# Shaping a nanobody against an actinomycete ATP/GTP-binding protein

The target, an ATP/GTP-binding protein from Actinomycetes or possibly one domain of it: MALTPAQAAEQAVSFLPLRGPEIGVAPSTDGQGLVGLPVWLWTEVTPETWGPLEQTTAVTGIAVTVRAEATSITWELGDGTVITCNGPGTPYDASYGNAESPDCGHRYTKSSRSQADGVYTVTGTTHWNVVWQIVGTAETGVIATTAQSETQIRIDELQVVSQ

The starting binder, a 124-residue nanobody: QVQLQESGGGLVQTGGSLRLSCKASGRTFSIIFVAWSRQAPGKQREFVASIRWSGGRTYYSGSVKGRFTVSRDNAKETVYLQMNDLKPEDSAVYYCAALVKGGSVGDVDSYDYWGRGTQVTVSS

Here is the predicted structure of the unmutated complex.
Amino acid sequence: MALTPAQAAEQAVSFLPLRGPEIGVAPSTDGQGLVGLPVWLWTEVTPETWGPLEQTTAVTGIAVTVRAEATSITWELGDGTVITCNGPGTPYDASYGNAESPDCGHRYTKSSRSQADGVYTVTGTTHWNVVWQIVGTAETGVIATTAQSETQIRIDELQVVSQ
Amino acid sequence: QVQLQESGGGLVQTGGSLRLSCKASGRTFSIIFVAWSRQAPGKQREFVASIRWSGGRTYYSGSVKGRFTVSRDNAKETVYLQMNDLKPEDSAVYYCAALVKGGSVGDVDSYDYWGRGTQVTVSS
Repeated sequence: MALTPAQAAEQAVSFLPLRGPEIGVAPSTDGQGLVGLPVWLWTEVTPETWGPLEQTTAVTGIAVTVRAEATSITWELGDGTVITCNGPGTPYDASYGNAESPDCGHRYTKSSRSQADGVYTVTGTTHWNVVWQIVGTAETGVIATTAQSETQIRIDELQVVSQ
Repeated sequence: QVQLQESGGGLVQTGGSLRLSCKASGRTFSIIFVAWSRQAPGKQREFVASIRWSGGRTYYSGSVKGRFTVSRDNAKETVYLQMNDLKPEDSAVYYCAALVKGGSVGDVDSYDYWGRGTQVTVSS
């Protein structure tokens, strides 16, 4: 049975190796996140984590070109906070010290000690937009899809001095 | 736009159980979390429980933890609230809400779309 162009496109999209973020969460140089200090969120940028990723594949004799690009990452921060960042974030570097991320960050208000295993689970969901076209025709469309990754961060409290 | 419709409310005896359903429709791909909240007469609307739309992660208020369970059926695009060991103080209008723009999953003010509510009444 012949597939419709849209069905062929869905199969072509399913062959793309789209991933969730390759999660960066920092500061990480000393292994500690601290209550009240900025945390930076980002993904390493590759075709599979942020795109662009483009393939032409044949589905039942139909050649489909697909081009995937990420549009945003929704971050679940483990403390009940959810944020959406419209870019891949900026990788943290130790030269930034305690600066806030310029584009994708968070501040924890409670330590992770009461959480399972003493850590927050940080989940990033990448939102992918895939444009498809049937080769040799004007038939095209868009498919939205997602991919997730997780990591863990420990957030500790310092001994408090009045500020 | 997201639409939400609750069902399953009713009258139940103290110690009894009830299951609420929340059917989502519209742009459901945009939903990050679905929450249950409740409002008793003369009280503020309070958070009850939430679940990640894609599954797995849940949050509960302290007053219902251990008695209520939130779950999701992917195929039906429906979120459930199983309420066990019900008490008269659980009587309220229960609302389903969808978080789309981000915020705190335990803060009712973060939720963007709301259903019409379903009444739960627990009798002695």

The target's site includes strand residues Thr74, Glu76, Thr81 to Thr84 and Thr121, with Gly78, Asp79, Gly80 and Lys110 in loops. Numbering runs sequentially along each chain, following no antibody scheme.

Every structure and binding change here is computed, and none is confirmed by measurement. Each step swaps binder residues in the best design so far, the incumbent.

## Step 1: Arg52 to Asn, Val105 to Leu

Does this variant gain or lose predicted affinity relative to the start?

Result: It loses predicted affinity. CDR2 gives up a charge and CDR3 gains bulk, but neither design is reliably placed on the target, so contacts cannot explain the loss. The start remains the incumbent.

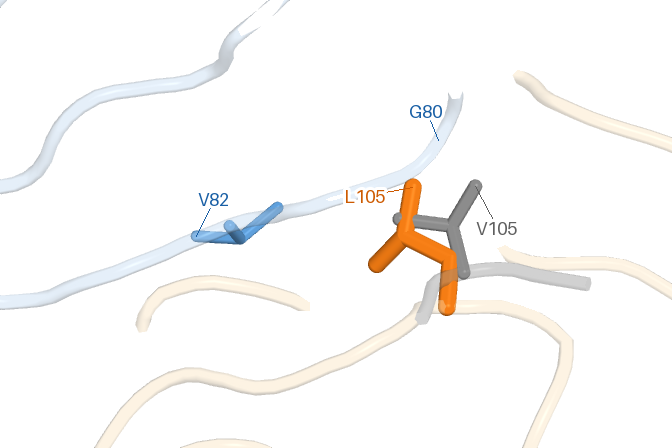
Val105 to Leu near target Gly80 and Val82, with the old side chain gray, the new one orange and target residues blue. These views use one predicted model apiece and draw its polar contacts as dashes; the text goes by what most predictions agree on, which may be fewer bonds.

## Step 2: Gly102 to Glu

Does this CDR3 swap reduce predicted affinity?

Result: No, it raises it greatly, and Glu102 is kept. A well-defined complex appears, with Glu102 resting against target Ile83 and hydrogen bonding to the backbone of Thr84. Glycine has no side chain to offer, so glutamate plausibly helps anchor the loop.

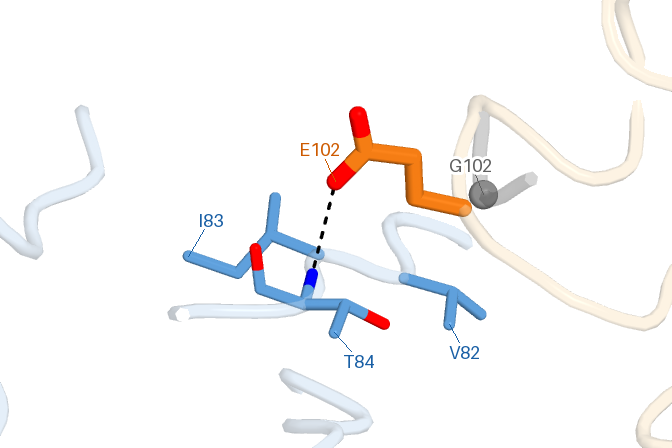
Gly102 to Glu beside target Val82, Ile83 and Thr84.

## Step 3: Ile32 to Leu, Gly103 to Tyr

Would these swaps be worth keeping?

Result: No, predicted binding declines sharply. In the incumbent, CDR1's Ile32 lies against target Glu76 and Val82, and Gly103 pairs backbone to backbone with Val82. The variant has no dependable placement. A ring may crowd that close pairing, though either swap could be responsible.

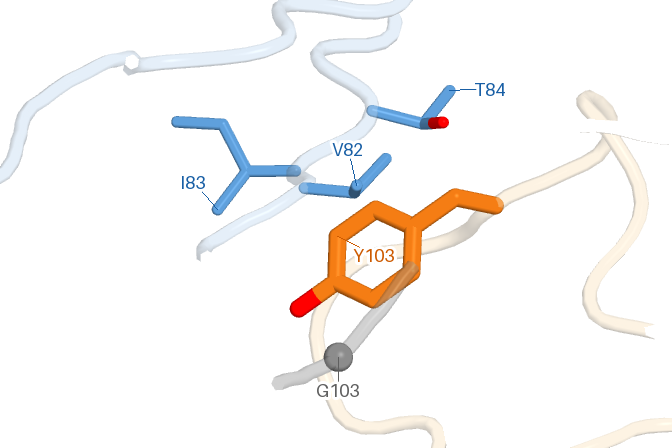
Gly103 to Tyr overlaid on the incumbent's pose, near target Val82, Ile83 and Thr84.

## Step 4: Tyr59 to Trp, Lys101 to Asn

How does predicted affinity change?

Result: It rises, and both swaps carry forward. In CDR2, Trp59 covers target Gly80 as tyrosine did, and binder Phe33 now meets Gly80 too. In CDR3, Lys101's backbone hydrogen bond to target Thr84 gives way to Asn101 merely grazing Thr74, Val82 and Thr84. A broader ring may suit the flat surface at a glycine, but neither swap is tested alone.

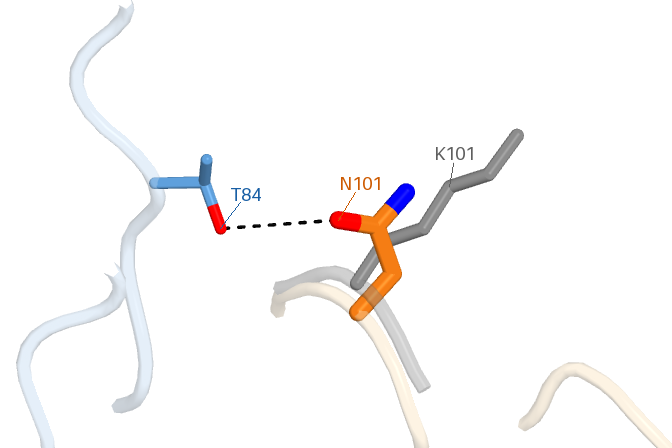
Lys101 to Asn beside target Thr84.

## Step 5: Ser104 to Asn

Should we consider this CDR3 swap a downgrade?

Result: No, it is predicted to be a lateral move, so Ser104 stays. Serine only brushes target Gly80 and Thr81, while asparagine hydrogen bonds to Thr81. Such a bond may simply replace one with water.

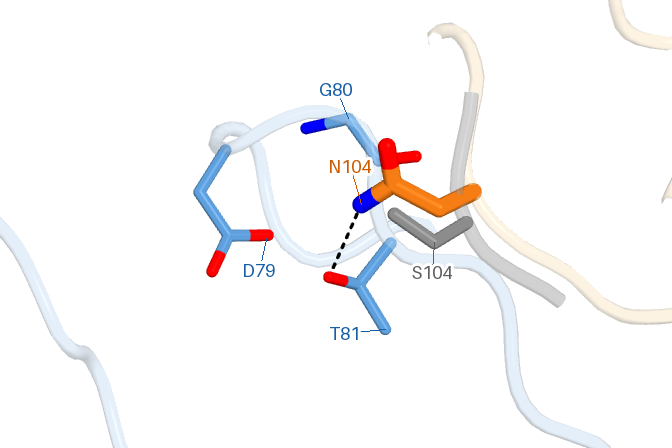
Ser104 to Asn near target Asp79, Gly80 and Thr81.

## Step 6: Phe33 to Lys, Ser104 to Gly, Val105 to Ser

We need a binder at least as good as the incumbent. Does this one clear the bar?

Result: No, it is predicted to fall far short, and its position becomes uncertain. Phe33 in CDR1 had covered target Gly80 and Val82. Val105 had rested on Gly80 and paired with its backbone, while Ser104 made only slight contact. Losing two hydrophobic side chains and loosening the loop could all contribute.

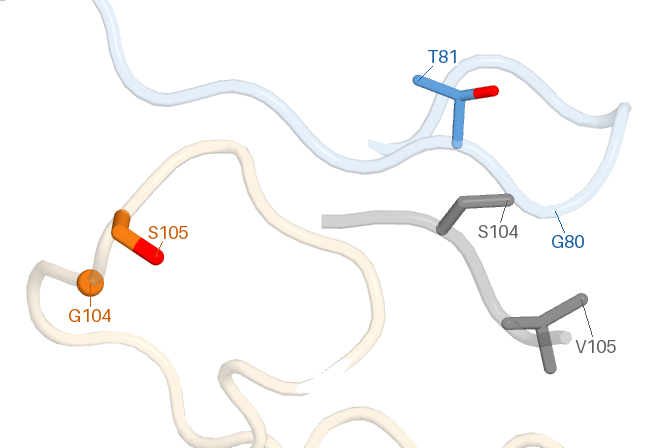
Val105 to Ser and Ser104 to Gly overlaid on the incumbent's pose, near target Gly80 and Thr81.

## Step 7: Trp59 to Tyr, Glu102 to Gly

Is affinity expected to be gained or lost?

Result: Much predicted affinity is lost, and the incumbent stays. The variant has no settled pose, having given up Trp59 on target Gly80 and Glu102 on Ile83 and Thr84. Step 2 reached a defined complex with Tyr59 present, so the missing glutamate is the likelier cause.

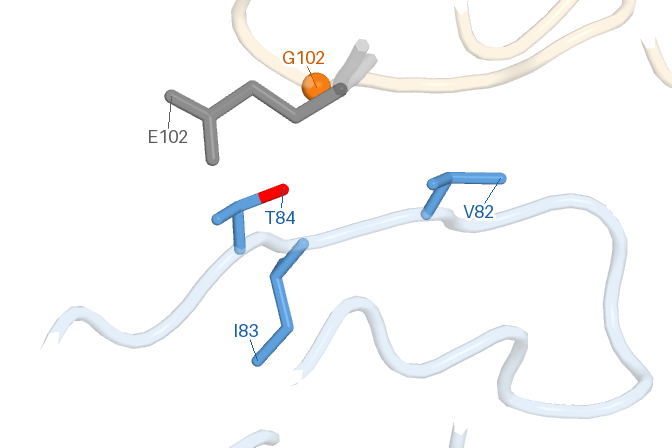
Glu102 to Gly beside target Val82, Ile83 and Thr84.

## Step 8: Arg57 to Ser, Glu102 to Gly, Ser104 to Asn

Does this trio reduce predicted affinity?

Result: Yes, greatly, and it is discarded. CDR2's Arg57 had hydrogen bonded to target Gln115 and the Gly78 backbone; serine only skims Glu76. Gly102 loses the hold on target Ile83 and Thr84, hardly reaching Val82, while Asn104 settles against Gly80. CDR1's contacts shift as well. Since Asn104 alone was neutral, suspicion falls on the two shortened side chains.

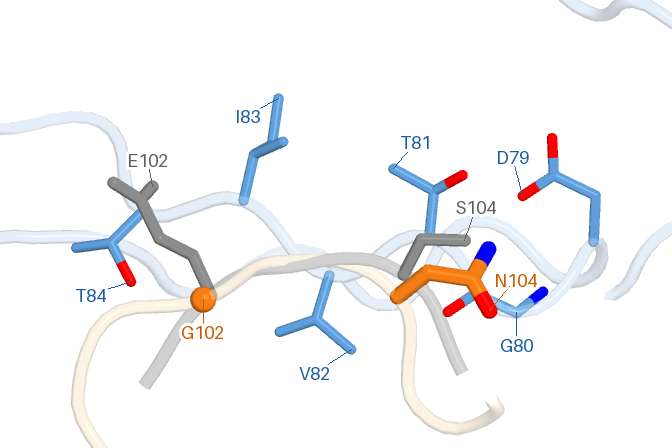
Ser104 to Asn and Glu102 to Gly along target Asp79 to Thr84.

## Step 9: Arg52 to Asn, Glu102 to Gln

If we adopted these swaps, would they help?

Result: No, modelled binding declines steeply, so we leave them. Arg52's salt bridge to target Glu76 becomes a neutral hydrogen bond. Gln102 keeps glutamate's contacts with target Ile83 and Thr84, and Asn101 gains a backbone bond to Thr84. The lost salt bridge is the visible suspect, although position 102 also loses its charge.

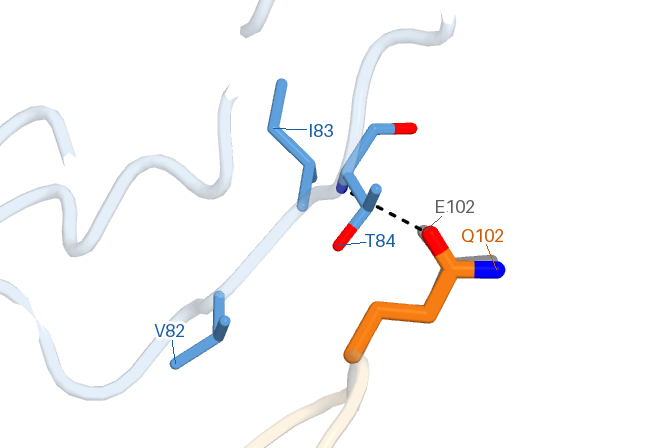
Glu102 to Gln beside target Val82, Ile83 and Thr84.

## Step 10: Leu99 to Ile

What happens to predicted affinity with this CDR3 swap?

Result: It rises, and Ile99 joins the incumbent. Isoleucine actually touches target Val82 less than leucine did. Elsewhere, though, Trp59 meets target Asp79, Asn101 makes a backbone bond to Thr84, and Ser104 leans on Thr81. Branching close to the backbone may help the loop seat itself.

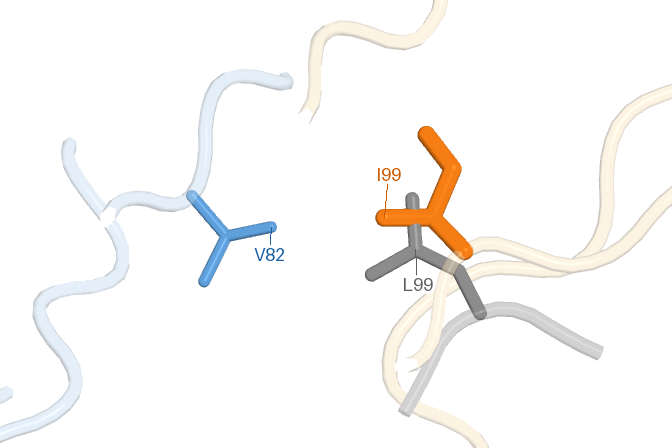
Leu99 to Ile near target Val82.

## Step 11: Arg57 to Lys, Ser104 to Tyr

Is this variant a downgrade?

Result: Yes, a large predicted one, and it is dropped. Arg57 had hydrogen bonded to target Gln115, and Ser104 both touched and bonded to Thr81; the variant cannot be placed with confidence. Lysine offers fewer bonding groups and tyrosine may be too bulky, but we cannot separate their effects.

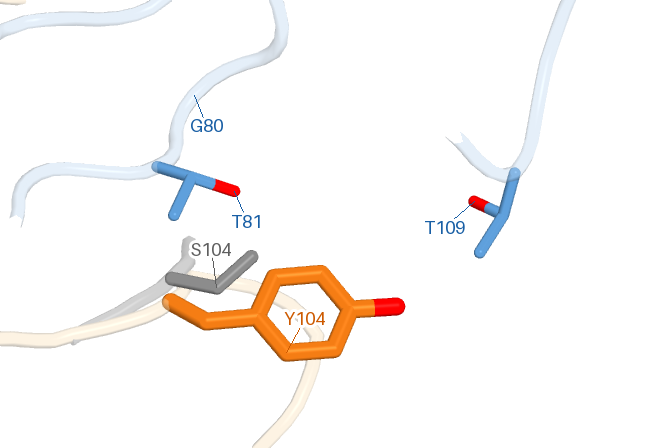
Ser104 to Tyr overlaid on the incumbent's pose, near target Gly80, Thr81 and Thr109.

## Step 12: Gly106 to Arg

Does this CDR3 variant at least equal the incumbent?

Result: Yes, it roughly matches it in prediction, without replacing it. Glycine had no lasting contact, and arginine brings a positive charge near target Lys110. Like charges repel, but water may screen these flexible side chains.

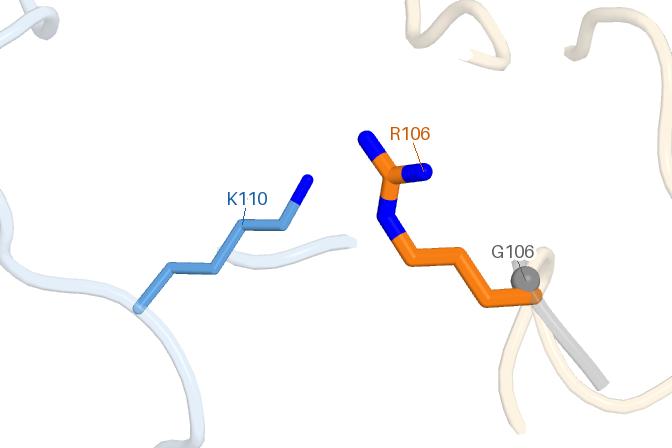
Gly106 to Arg near target Lys110.

## Step 13: Arg52 to Lys, Asn101 to Asp

Do these swaps gain or lose predicted affinity?

Result: They lose it, and neither is kept. Lys52 preserves the salt bridge to target Glu76. Asp101 retains the backbone bond to target Thr84 but lacks asparagine's second hydrogen bond there. Aspartate's side chain cannot donate one, which may matter, as may lysine's different geometry.

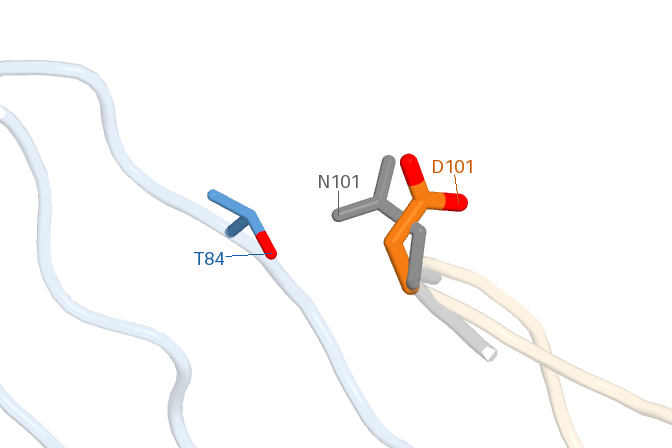
Asn101 to Asp beside target Thr84.

## Step 14: Phe33 to Tyr, Ser104 to Asn, Gly106 to Arg

Do these three reduce modelled affinity?

Result: No, they raise it, and all carry forward. Phe33 lay on target Gly80 and Val82; Tyr33 lies on Val82 and Glu76 and hydrogen bonds to the latter. Asn104 keeps serine's contacts with target Thr81, Arg106 approaches Lys110, and Trp59 leaves Asp79. Asn104 and Arg106 were each neutral earlier, which suggests the new hydroxyl helps, but Tyr33 is never tried alone.

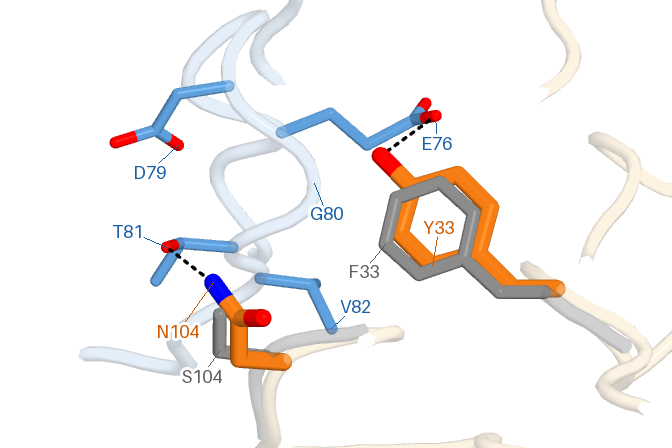
Phe33 to Tyr and Ser104 to Asn near target Glu76 and Asp79 to Val82.

## Step 15: Tyr33 to Asp

Would this swap be worth adopting?

Result: No, predicted binding declines drastically, and no reliable pose remains. Tyrosine had covered target Val82 and bonded to Glu76. Aspartate removes the ring and would put a negative charge beside another, both likely penalties.

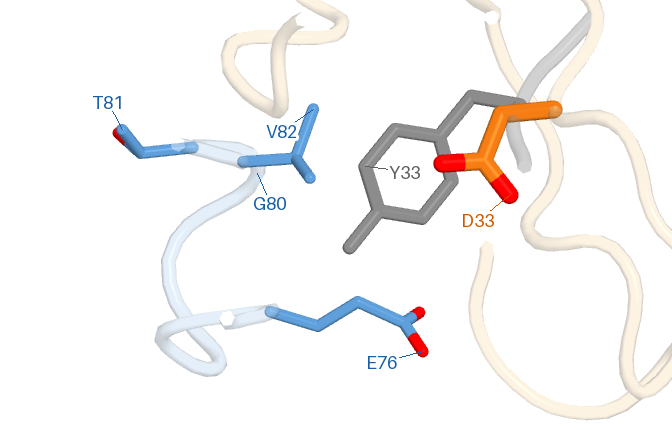
Tyr33 to Asp overlaid on the incumbent's pose, near target Glu76, Gly80, Thr81 and Val82.

## Step 16: Ile32 to Leu, Asn104 to Phe

How does predicted affinity respond?

Result: It falls a long way, and the incumbent stands. Leu32 keeps isoleucine's contact with target Val82 but loses Glu76. Phe104 spreads over target Gly80 and Thr81 but cannot make asparagine's hydrogen bond to Thr81. Either change could account for the drop.

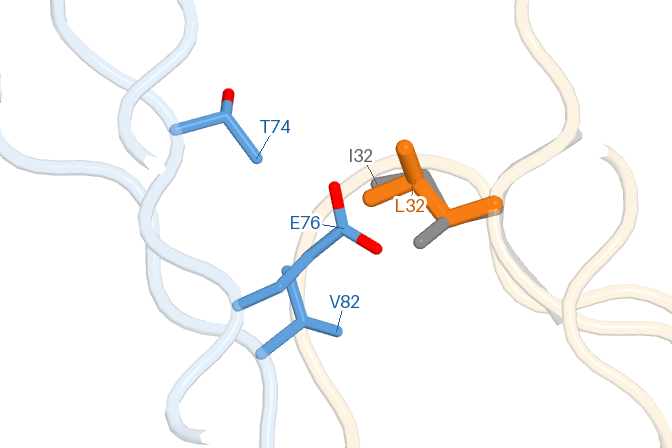
Ile32 to Leu near target Thr74, Glu76 and Val82.

## The final design

The best design comes from step 14: QVQLQESGGGLVQTGGSLRLSCKASGRTFSIIYVAWSRQAPGKQREFVASIRWSGGRTWYSGSVKGRFTVSRDNAKETVYLQMNDLKPEDSAVYYCAAIVNEGNVRDVDSYDYWGRGTQVTVSS

It carries Tyr33, Trp59, Ile99, Asn101, Glu102, Asn104 and Arg106. Its interface is modelled with confidence, and it is predicted to bind far better than the start.

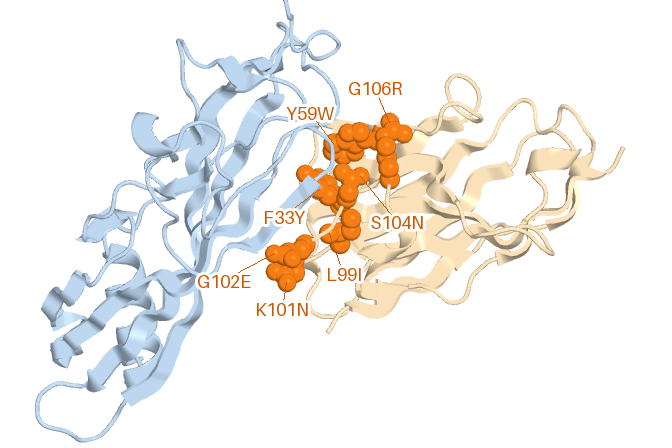
The whole final complex, with the target pale blue, the binder pale orange and side chains that differ from the start as orange spheres.

## What this target wants

The predictions favor a CDR3 lying along target Gly80 to Thr84, with binder Gly103 and Val105 pairing with the backbones of Val82 and Gly80. Glu102 against target Ile83 and Thr84 has the clearest support, and Ile99 does better than leucine. Small polar side chains suit binder positions 101 and 104, bonding to target Thr84 and Thr81. Position 106 tolerates glycine or arginine.

Around target Glu76 and Val82, they favor a salt bridge from binder Arg52, packing from Ile32, and an aromatic ring at 33, probably best with tyrosine's hydroxyl. Binder Trp59 covers target Gly80, and Arg57 ends up touching and hydrogen bonding to Thr121.

Above all, the predictions argue against aspartate at binder position 33 and glycine at 102. Lysine at 33, leucine at 32, aspartate at 101, rings at 103 or 104, and replacements for Arg52, Arg57 or Val105 also look unpromising, though each is tested only alongside other swaps.